# Antibody recognition of a Sphingomonadaceae endonuclease

The target is an endonuclease from Sphingomonadaceae: MDRQPCVYILASDRNGTIYIGVTSDLMGRLYQHRSGDIPGFTSRHGVTRLVRFELFSEMLDAIAREKQLKNWRRDWKLNLVEQDNPMWDDLAMALGFDPPEPR

The starting antibody Fv, numbered sequentially along each chain: VH: EVQLLESGGGLVQPGGSLRLSCAASGFPFSIGSMNWVRQAPGKGLEWVSSISSSGGRTYYADSVKGRFTISRDNSKNTLYLQMNSLRAEDTAVYYCAGFDLKSFNAVWGQGTTVTVSS VL: DIQMTQSPSSLSASVGDRVTITCRSSQRVSPALNWYQQKPGKAPKLLIFVANNLASGVPSRFRGSGSETDFTLTISGLQPEDSATYYCQQAYSFPKTFGGGTKVEIK

Co-folded model of the target and the binder:
Amino acid sequence: MDRQPCVYILASDRNGTIYIGVTSDLMGRLYQHRSGDIPGFTSRHGVTRLVRFELFSEMLDAIAREKQLKNWRRDWKLNLVEQDNPMWDDLAMALGFDPPEPR
Amino acid sequence: EVQLLESGGGLVQPGGSLRLSCAASGFPFSIGSMNWVRQAPGKGLEWVSSISSSGGRTYYADSVKGRFTISRDNSKNTLYLQMNSLRAEDTAVYYCAGFDLKSFNAVWGQGTTVTVSS
Amino acid sequence: DIQMTQSPSSLSASVGDRVTITCRSSQRVSPALNWYQQKPGKAPKLLIFVANNLASGVPSRFRGSGSETDFTLTISGLQPEDSATYYCQQAYSFPKTFGGGTKVEIK
């Protein structure tokens, strides 16, 4: 089975509420976050825009990175996102996922 | 095995119509958006149309807007392109393409050739 | 529409060379930029997605870099099988425009 460990960051809006997660199946996880069918923080707060992802060879490395990022100050997290994505654009469409619905 | 197979190309006169099909297998067709991309003889790639996973939203290049209609049938894992009012400049190889998010890789068909000539 | 300008339009290089292809957009598309390789008579193959991520099965000699409007595909240690035409594509907004292509030939 082709699995791709990754850390991802979701946002509600530019400079908005952020969520950091880790998964080996980004496609399924994004669907869950964006559908609202599964209860959780991101669905309750509209935190569905994929603003960053980092790919890893090993799940343990992805988990360590997620823990590291969760301990960072907010301004360090914002700088990380803006390093490659200064306008906080939703990356999901570039990955073949549907564009987010207008709010 | 991940595969996209186009069909429906052929020779048609200007003003004619053709319907292209793209059969998908081996990846989760119904979850992702799908695309048609064309390539005229000796030329580069041109994006033609996209359709959302549910089929509810469609997008077209200006050159085909009003003449072409993209659709999909998720129960049959098939993408379609209805091409009306065909013109000589529509002559190209037409590819269907998608992204397989399990493998983080694109999936392209082999293409089907449309020739619009008097 | 976002115009994608690719340069050079063609180049010729030797096995082992470092080759650089550039892609410039008429407006910001960072980071939604993909690179494709196409060999004659074949469908395009994804090399790089979202500016700098290597697609599955693509050799590590391929590297994507750049941001905002200026993007680069680099081939370090060119191989005979890299003879192809390379296209960039922005996936930021519709229409998802392609660059004009860069034909790479091996001496």
């Amino acid at each position: 089975m082709d699995r791709q460990p990754c850390v991802y960051i979701l946002a509600s809006d530019r400079n908005g509420t952020i969520y950091i997660g880790v998964t080996s199946d980004l496609m399924g996880r994004l669907y869950q976050h964006r559908s609202g069918d599964i209860p959780g923080f991101t669905s309750r707060h509209g935190v569905t825009r994929l603003v960053r992802f980092e790919l890893f060879s090993e799940m343990l490395d992805a988990i360590a990175r997620e823990k590291q990022l969760k301990n960072w100050r907010r301004d360090w997290k914002l700088n990380l996102v803006e390093q490659d994505n200064p306008m906080w654009d939703d990356l999901a469409m570039a990955l073949g996922f549907d564009p987010p619905e207008p709010r | 095995e991940v595969q996209l197979l186009e069909s429906g190309g052929g020779l048609v006169q200007p003003g004619g119509s053709l319907r292209l099909s793209c059969a998908a297998s081996g990846f989760p067709f119904s979850i992702g958006s799908m695309n048609w991309v064309r390539q005229a003889p000796g030329k580069g790639l041109e994006w033609v149309s996209s359709i959302s996973s549910s089929g509810g939203r469609t997008y077209y290049a200006d050159s085909v807007k009003g003449r072409f209609t993209i659709s999909r049938d998720n129960s049959k894992n098939t993408l379609y392109l209805q091409m009306n009012s065909l013109r000589a400049e529509d002559t190209a190889v037409y590819y269907c393409a998608g992204f397989d998010l399990k493998s983080f890789n694109a999936v392209w068909g082999q293409g089907t050739t449309v020739t619009v000539s008097s | 529409d976002i115009q994608m300008t690719q340069s050079p339009s063609s180049l010729s290089a030797s096995v082992g060379d470092r080759v650089t292809i550039t892609c410039r957009s008429s407006q910001r598309v960072s980071p939604a930029l993909n690179w494709y390789q196409q060999k004659p008579g074949k469908a395009p193959k994804l090399l790089i997605f979202v500016a700098n991520n290597l697609a599955s099965g693509v050799p590590s000699r391929f590297r994507g870099s750049g941001s905002e409007t200026d993007f680069t595909l680099t081939i370090s240690g060119l191989q005979p099988e890299d003879s192809a035409t390379y296209y960039c594509q922005q996936a930021y907004s519709f229409p998802k425009t392609f660059g004009g292509g860069t034909k790479v030939e091996i001496k």

All structures and changes in binding described here are computed predictions, not measurements.

## Heavy-chain CDR3 and the patch around target Phe53

The first design carries heavy-chain Lys102Glu and is expected to bind about as well as the starting antibody, which serves as the reference. The lysine, in CDR3, only grazes target Asp2, and the glutamate is just as loosely associated with target Met1, Asp2 and Gln4. Charge probably counts for little in so slight a contact, and the mutation is not kept.

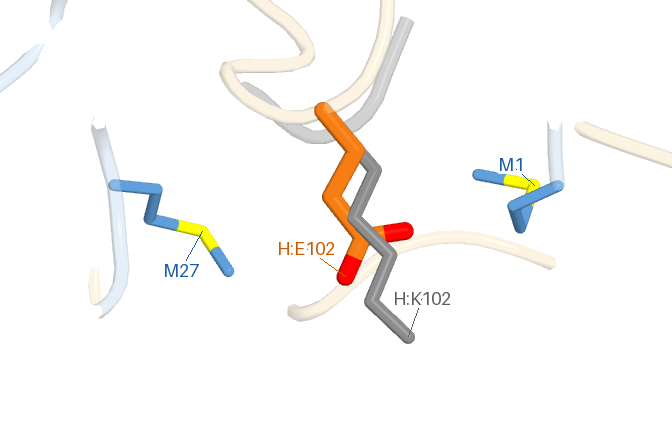
Heavy-chain Lys102Glu near target Met1 and Met27, with the old side chain in gray, the new one in orange and target residues in blue. In every panel, a dashed line is a polar contact in that particular model; the description keeps to bonds found in a majority of the models.

Light-chain Phe49Tyr is likewise expected to make little difference. This framework residue rests against target Phe53, on a strand, and Leu95, in a helix. Tyrosine preserves both the six-membered ring and the two contacts, so its hydroxyl seems to be tolerated without adding anything. The reference keeps phenylalanine.

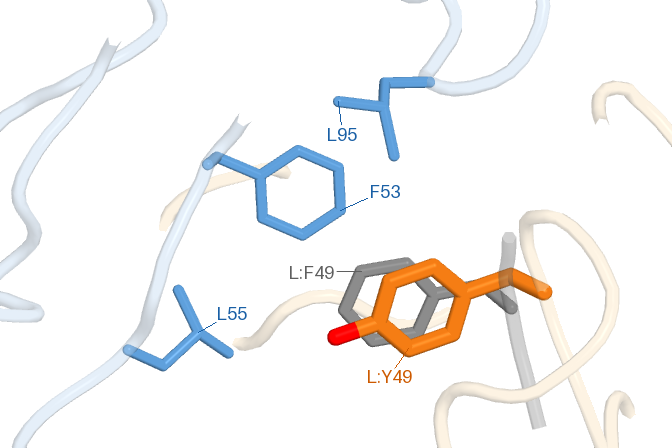
Light-chain Phe49Tyr with target Phe53, Leu55 and Leu95.

Next door in CDR2, light-chain Val50Tyr is expected to hurt badly. Valine fits against the same hydrophobic pair, target Phe53 and Leu95, whereas the tyrosine design cannot be placed on the target with confidence. A space suited to a small branched side chain may be unable to take a ring, although no reliable structure supports that inference. Valine stays.

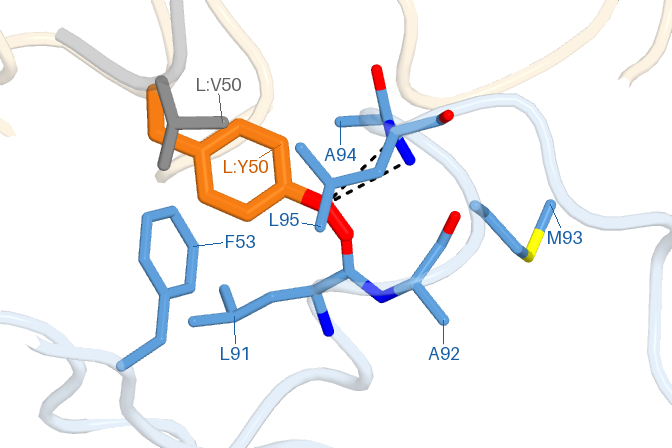
Light-chain Val50Tyr beside target Phe53 and the stretch from Leu91 to Leu95.

Light-chain Asn53Trp, in the same loop, is also expected to hurt greatly. The asparagine lies against target Phe53. Tryptophan might in principle stack on that ring, but the modelled complex becomes too uncertain to assign contacts. Excess bulk is a plausible cause, and the mutation is discarded.

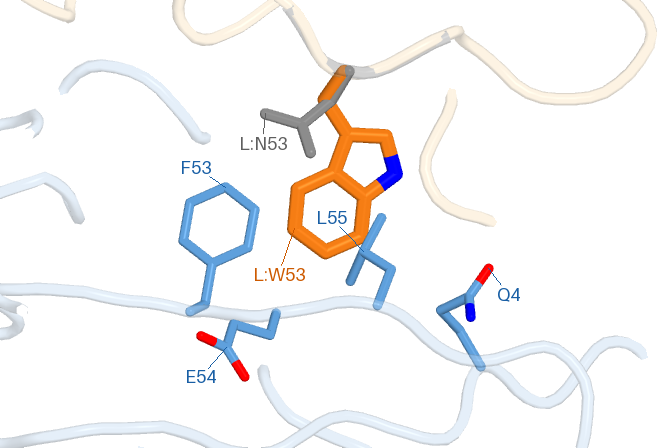
Light-chain Asn53Trp laid onto the reference's pose, with target Gln4, Phe53, Glu54 and Leu55.

## The target's C-terminal segment and neighboring surfaces

With light-chain Tyr92Asn, predicted binding is essentially unchanged. The CDR3 tyrosine leans on target Asp89, while the shorter asparagine merely brushes Asp89 and Met93. The ring's packing thus appears dispensable in this setting, and the reference remains as it is.

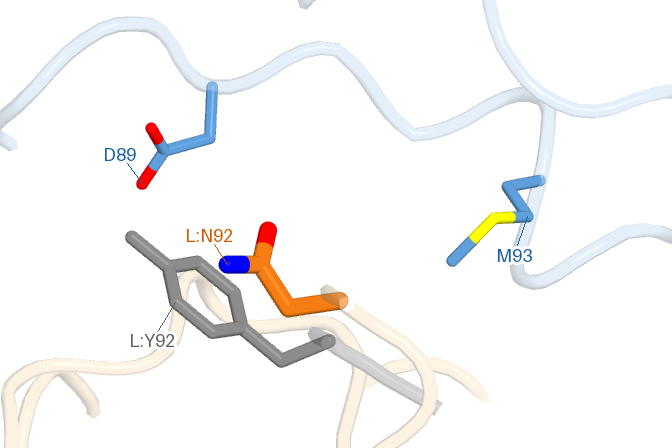
Light-chain Tyr92Asn with target Asp89 and Met93.

The combination of heavy-chain Ser33Arg + light-chain Pro31Ile + light-chain Ala91Leu is expected to help, and it becomes the reference. In heavy-chain CDR1, Ser33 forms hydrogen bonds with the backbone of target Gly96. Arginine lies across that glycine and reaches further, donating a hydrogen bond to the backbone of target Met93 and forming a salt bridge with target Asp98.

In light-chain CDR1, Pro31 touches target Asn85 and Leu91; isoleucine keeps the leucine contact and exchanges Asn85 for Asp84. In light-chain CDR3, the new leucine meets target Ala94 as the alanine does, but with more nonpolar surface to offer. Light-chain Ser30 also gains a hydrogen bond to target Asp89, though light-chain Glu68 comes close to that like charge. Heavy-chain Arg57 loses its hydrogen bond to the backbone of target Pro99, and light-chain Phe94 leaves target Met93. This design alone cannot apportion the benefit among the three mutations.

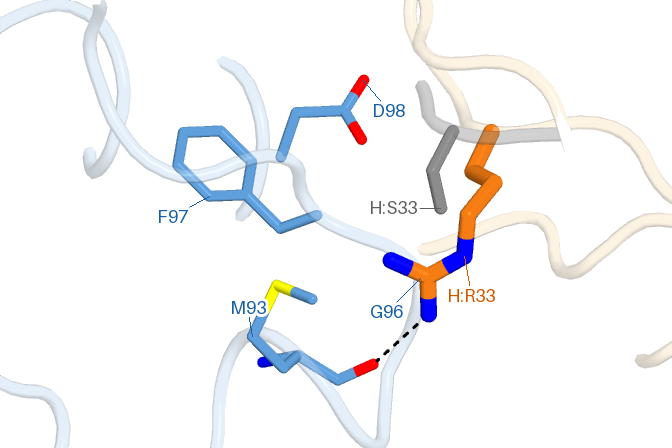
Heavy-chain Ser33Arg with target Met93, Gly96, Phe97 and Asp98.

Heavy-chain Ser103His is expected neither to help nor to hurt appreciably. The CDR3 serine scarcely reaches target Asp2 and Gln4, whereas histidine rests on Asp2 and forms a hydrogen bond with it. Light-chain Phe94 regains target Met93, but heavy-chain Arg33 and Ser52 lose their contacts with target Asp98. These changes may cancel, or an exposed hydrogen bond near the target's N-terminus may be worth little. Serine is retained.

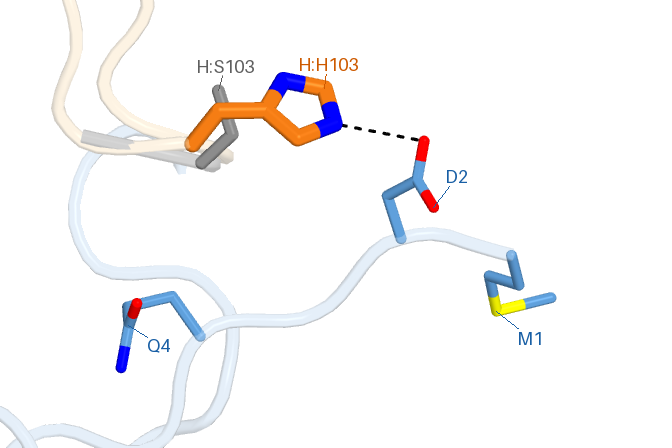
Heavy-chain Ser103His with target Met1, Asp2 and Gln4.

A large loss of binding is expected from light-chain Phe49Trp. In the present reference, phenylalanine contacts target Phe53, Leu55 and Leu95, and tryptophan touches all three as well. The visible losses are in the heavy chain, where Ile31 parts from target Met27, Arg33 from the backbone of target Met93, and Ser52 from target Asp98. The wider double ring may shift the seating of the whole antibody, and it is not carried forward.

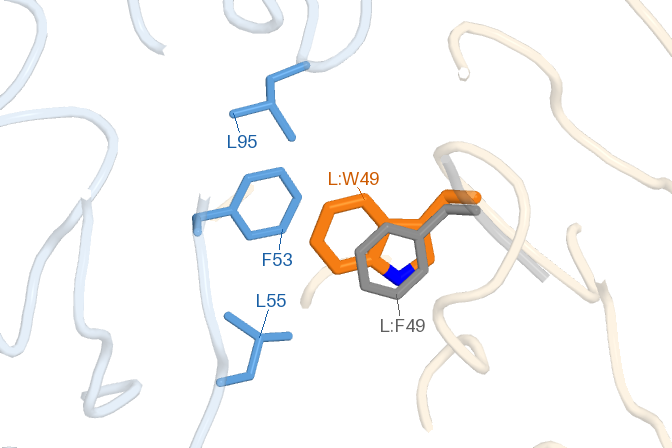
Light-chain Phe49Trp with target Phe53, Leu55 and Leu95.

Heavy-chain Arg33Tyr + heavy-chain Arg57Ser + light-chain Leu91Gly is expected to leave binding about where it is. Tyrosine gives up arginine's bonds to target Met93 and Asp98, but lies along the target loop from Gly96 to Pro99 and makes a backbone hydrogen bond with Gly96. Heavy-chain Arg57, in CDR2, only skims target Pro99 to Pro102, and serine has no lasting contact. The light-chain glycine loses most of leucine's contact with target Ala94. Broad aromatic packing may offset the losses, or the lost contacts may matter little. None of the three mutations is adopted.

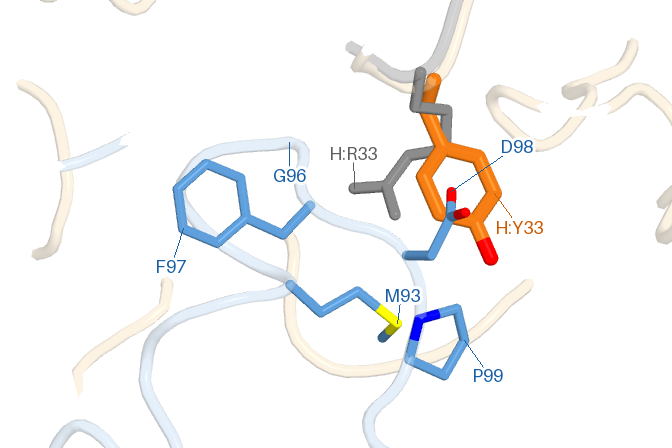
Heavy-chain Arg33Tyr with target Met93 and the loop from Gly96 to Pro99.

Light-chain Ile31Pro, which restores the starting residue, is expected to hurt severely. Isoleucine spans target Asp84 and Leu91, but proline touches only the leucine. The neighboring light-chain Ser30 loses its hydrogen bond to target Asp89, and the heavy-chain Arg33 and Ser52 contacts with target Asp98 disappear, although heavy-chain Pro28 picks up target Met27.

This single reversal shows that the predicted binding of the triple mutant depends on its isoleucine, which stays. Proline has a shorter reach and restricts the backbone, and either property could disturb the fit of the loop.

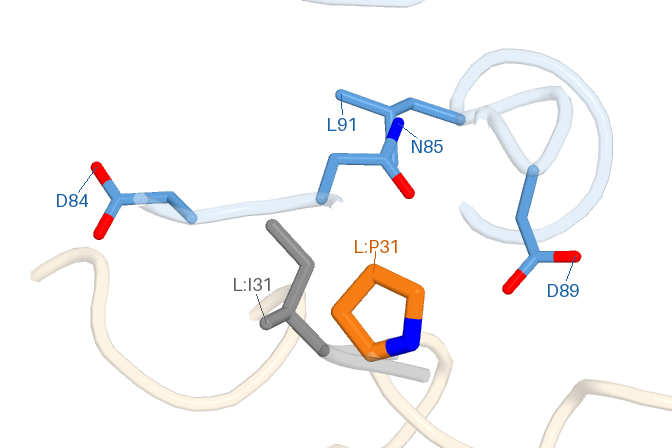
Light-chain Ile31Pro with target Asp84, Asn85, Asp89 and Leu91.

Light-chain Phe49Ile is expected to hurt, and the reference again stands. Where phenylalanine covers target Phe53, Leu55 and Leu95, isoleucine hardly reaches Leu95. Heavy-chain Phe104 also loses target Leu26, and the same two heavy-chain contacts with target Asp98 lapse. Taken together, the substitutions at light-chain position 49 suggest that shape matters beyond hydrophobicity: a six-membered ring fits, while isoleucine falls short and tryptophan is too broad.

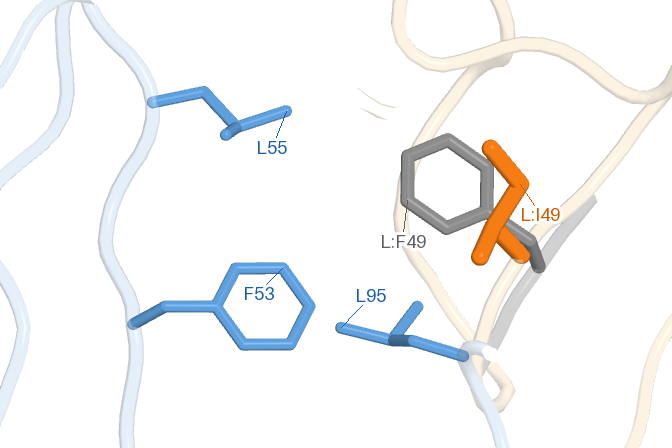
Light-chain Phe49Ile with target Phe53, Leu55 and Leu95.

## The two CDR3 loops

Light-chain Lys96Phe is expected to help and joins the reference. Lysine makes only glancing contact with target Met93, whereas phenylalanine settles against it. Methionine's flexible, sulfur-containing side chain is a good partner for an aromatic ring, and the exchange may also remove a charge from a largely nonpolar spot.

In the heavy chain, Arg33 and Arg57 gain hydrogen bonds to the backbones of target Phe97 and Pro99, respectively, and Tyr59 comes to rest on Pro99. Heavy-chain Arg33 and Ser52 lose target Asp98 here too, which suggests that those contacts, including the salt bridge, are not essential.

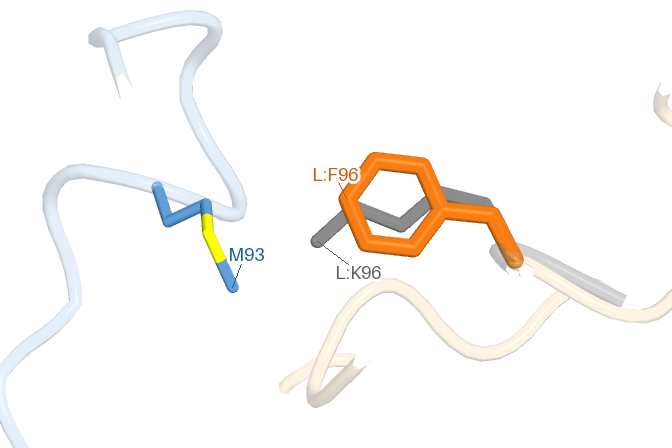
Light-chain Lys96Phe with target Met93.

Heavy-chain Phe104Pro is also expected to help, making this design the new reference. Phenylalanine touches target Gln4, Leu26, Phe53, Leu55 and Leu95, and proline retains only Leu55, so the position's own contacts do not explain the gain. Its neighbors adjust, however: heavy-chain Leu101 trades target Phe97 for Leu26, and heavy-chain Lys102 meets target Asp25. Light-chain Tyr92 also closes on target Asp89. Proline may stabilize a useful loop conformation, or the removal of a bulky ring may let the surrounding residues sit closer.

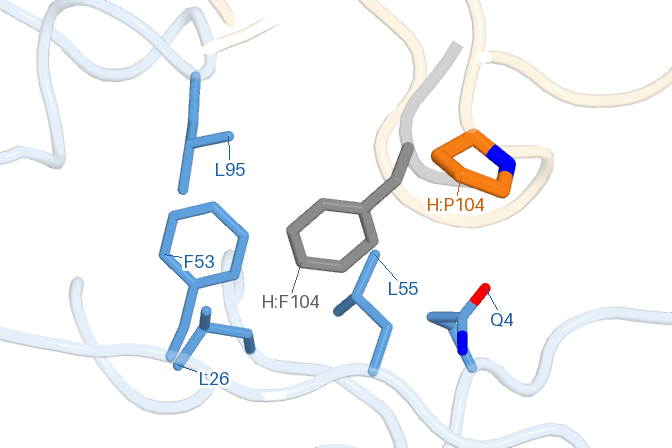
Heavy-chain Phe104Pro with target Gln4, Leu26, Phe53, Leu55 and Leu95.

## The CDR1 loops and the surface around target Asp84 and Asp89

Heavy-chain Arg33Leu + light-chain Ile31His + light-chain Ala32Val is expected to hurt greatly. The heavy-chain leucine keeps the backbone hydrogen bond with target Gly96 and touches Pro99, but its side chain cannot replace arginine's bonds to the backbones of target Met93 and Phe97. The light-chain histidine forms a hydrogen bond with the backbone of target Asp84 while losing target Leu91. Valine makes firmer contact than alanine with target Ala94, and heavy-chain Lys102 leaves target Asp25. Lost hydrogen bonds, lost nonpolar contact and crowding are all possible causes, so no single mutation can be blamed. All three are dropped.

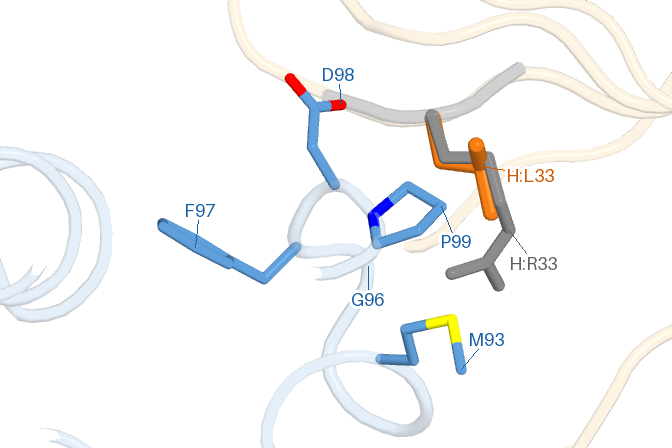
Heavy-chain Arg33Leu with target Met93 and the loop from Gly96 to Pro99.

On its own, light-chain Ile31Phe is expected to hurt. The ring rests on target Asp84 but misses target Leu91, and in the heavy chain Leu101 loses target Leu95 and Lys102 loses target Asp2. Proline, histidine and phenylalanine each reach only one of isoleucine's two partners, which suggests that the branched aliphatic shape suits this site by spanning both. Isoleucine remains.

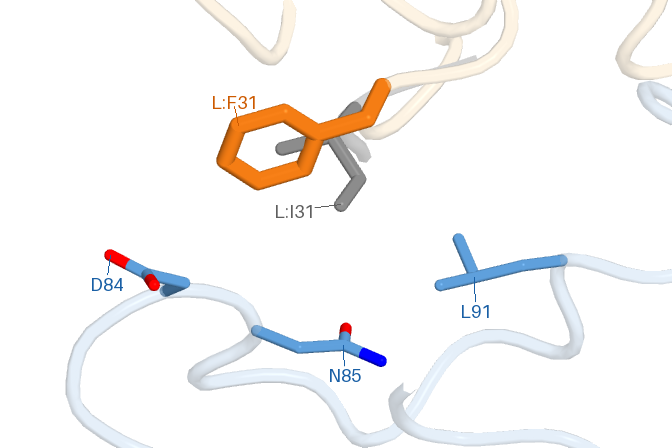
Light-chain Ile31Phe with target Asp84, Asn85 and Leu91.

Little change is expected from light-chain Asn52His. The CDR2 asparagine is at the limit of contact with target Asp84, and histidine lies more closely against it without forming a hydrogen bond or salt bridge. Simply touching a carboxylate apparently adds little, and the reference is unchanged.

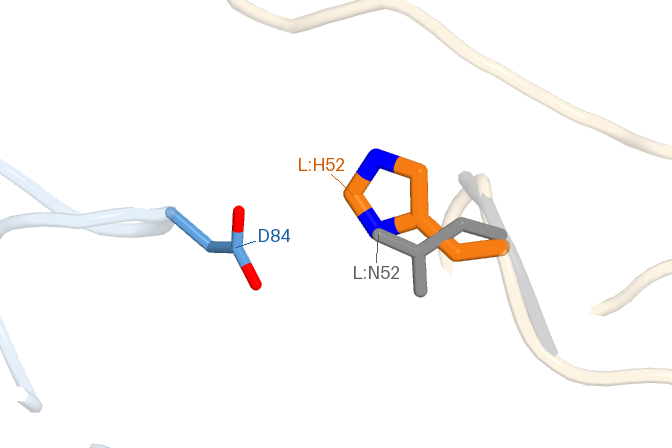
Light-chain Asn52His with target Asp84.

Light-chain Arg28Gln is expected to hurt and is set aside. The CDR1 arginine lies along target Met87 and forms a salt bridge with target Asp89, while the shorter, neutral glutamine holds no consistent contact. Light-chain Glu68 is no longer close to Asp89, but any relief of repulsion seems too small to compensate. Arginine probably serves through both its length and its charge.

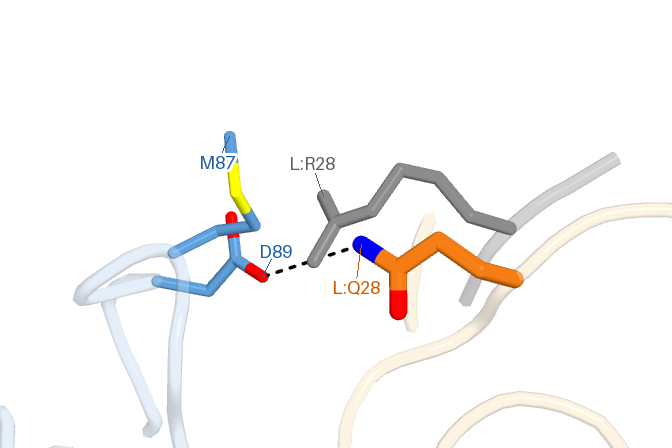
Light-chain Arg28Gln with target Met87 and Asp89.

Light-chain Tyr92Arg is expected to hurt as well, so tyrosine is kept. In this reference the tyrosine both leans on target Asp89 and donates a hydrogen bond to it. Arginine maintains the contact and forms a salt bridge, while heavy-chain Arg57 loses its packing against target Glu101. Since neutral asparagine is tolerated here in the starting antibody, the added charge may be the difficulty. Light-chain Arg28 already pairs with Asp89, and a second arginine might not repay the cost of shedding its water.

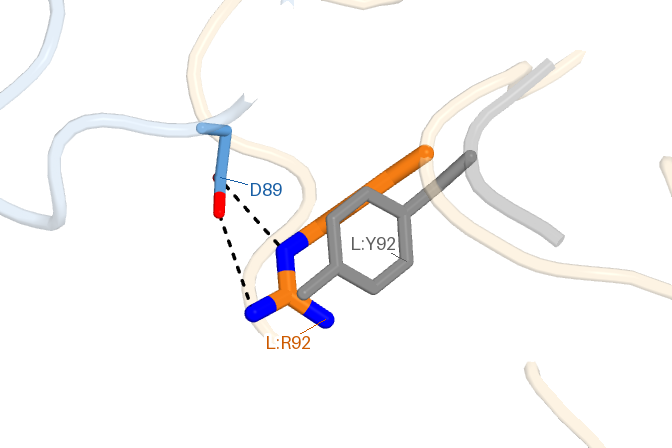
Light-chain Tyr92Arg with target Asp89.

## The interface as a whole

The best design combines heavy-chain Ser33Arg + Phe104Pro with light-chain Pro31Ile + Ala91Leu + Lys96Phe. Its interface is modelled with confidence, and it is predicted to bind far better than the starting antibody.

Its sequence is: VH: EVQLLESGGGLVQPGGSLRLSCAASGFPFSIGRMNWVRQAPGKGLEWVSSISSSGGRTYYADSVKGRFTISRDNSKNTLYLQMNSLRAEDTAVYYCAGFDLKSPNAVWGQGTTVTVSS VL: DIQMTQSPSSLSASVGDRVTITCRSSQRVSIALNWYQQKPGKAPKLLIFVANNLASGVPSRFRGSGSETDFTLTISGLQPEDSATYYCQQLYSFPFTFGGGTKVEIK

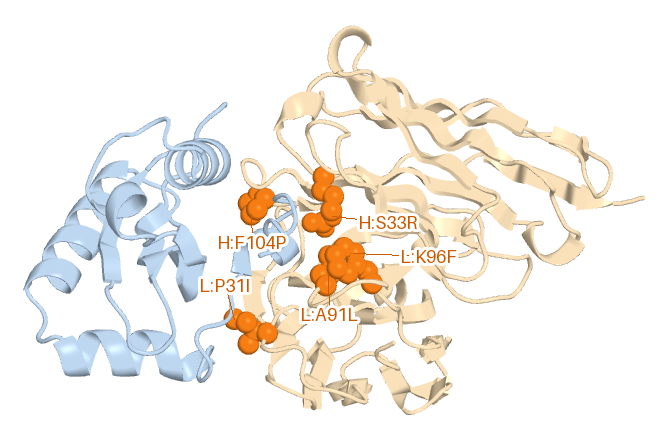
The final complex, with the target in pale blue, the antibody in pale orange and the side chains that differ from the start as orange spheres.

On the target's nonpolar surface, the predictions favor closely matched shapes. Target Phe53, Leu55 and Leu95 call for a six-membered ring at light-chain position 49, with compact light-chain Val50 and Asn53 beside it. Light-chain position 31 does best with isoleucine spanning target Asp84 and Leu91, and light-chain position 96 with phenylalanine against target Met93. In heavy-chain CDR3, proline is preferred to phenylalanine at position 104, with Leu101 covering target Leu26, Met27 and Leu95.

Among the polar contacts, the predictions most clearly favor light-chain Arg28 paired with target Asp89, supported by neutral hydrogen-bond donors at light-chain positions 30 and 92. Heavy-chain Arg33, Ser53 and Arg57 line the target from Met93 to Glu101, although the need for those particular side chains is not established.

The predictions argue against tryptophan at light-chain position 49 or 53, tyrosine at 50, isoleucine at 49, proline or phenylalanine at 31, and arginine at 92. They offer little reward for added contacts with target Asp2 or Asp84 alone, and throughout they favor a good fit over extra bulk or another salt bridge.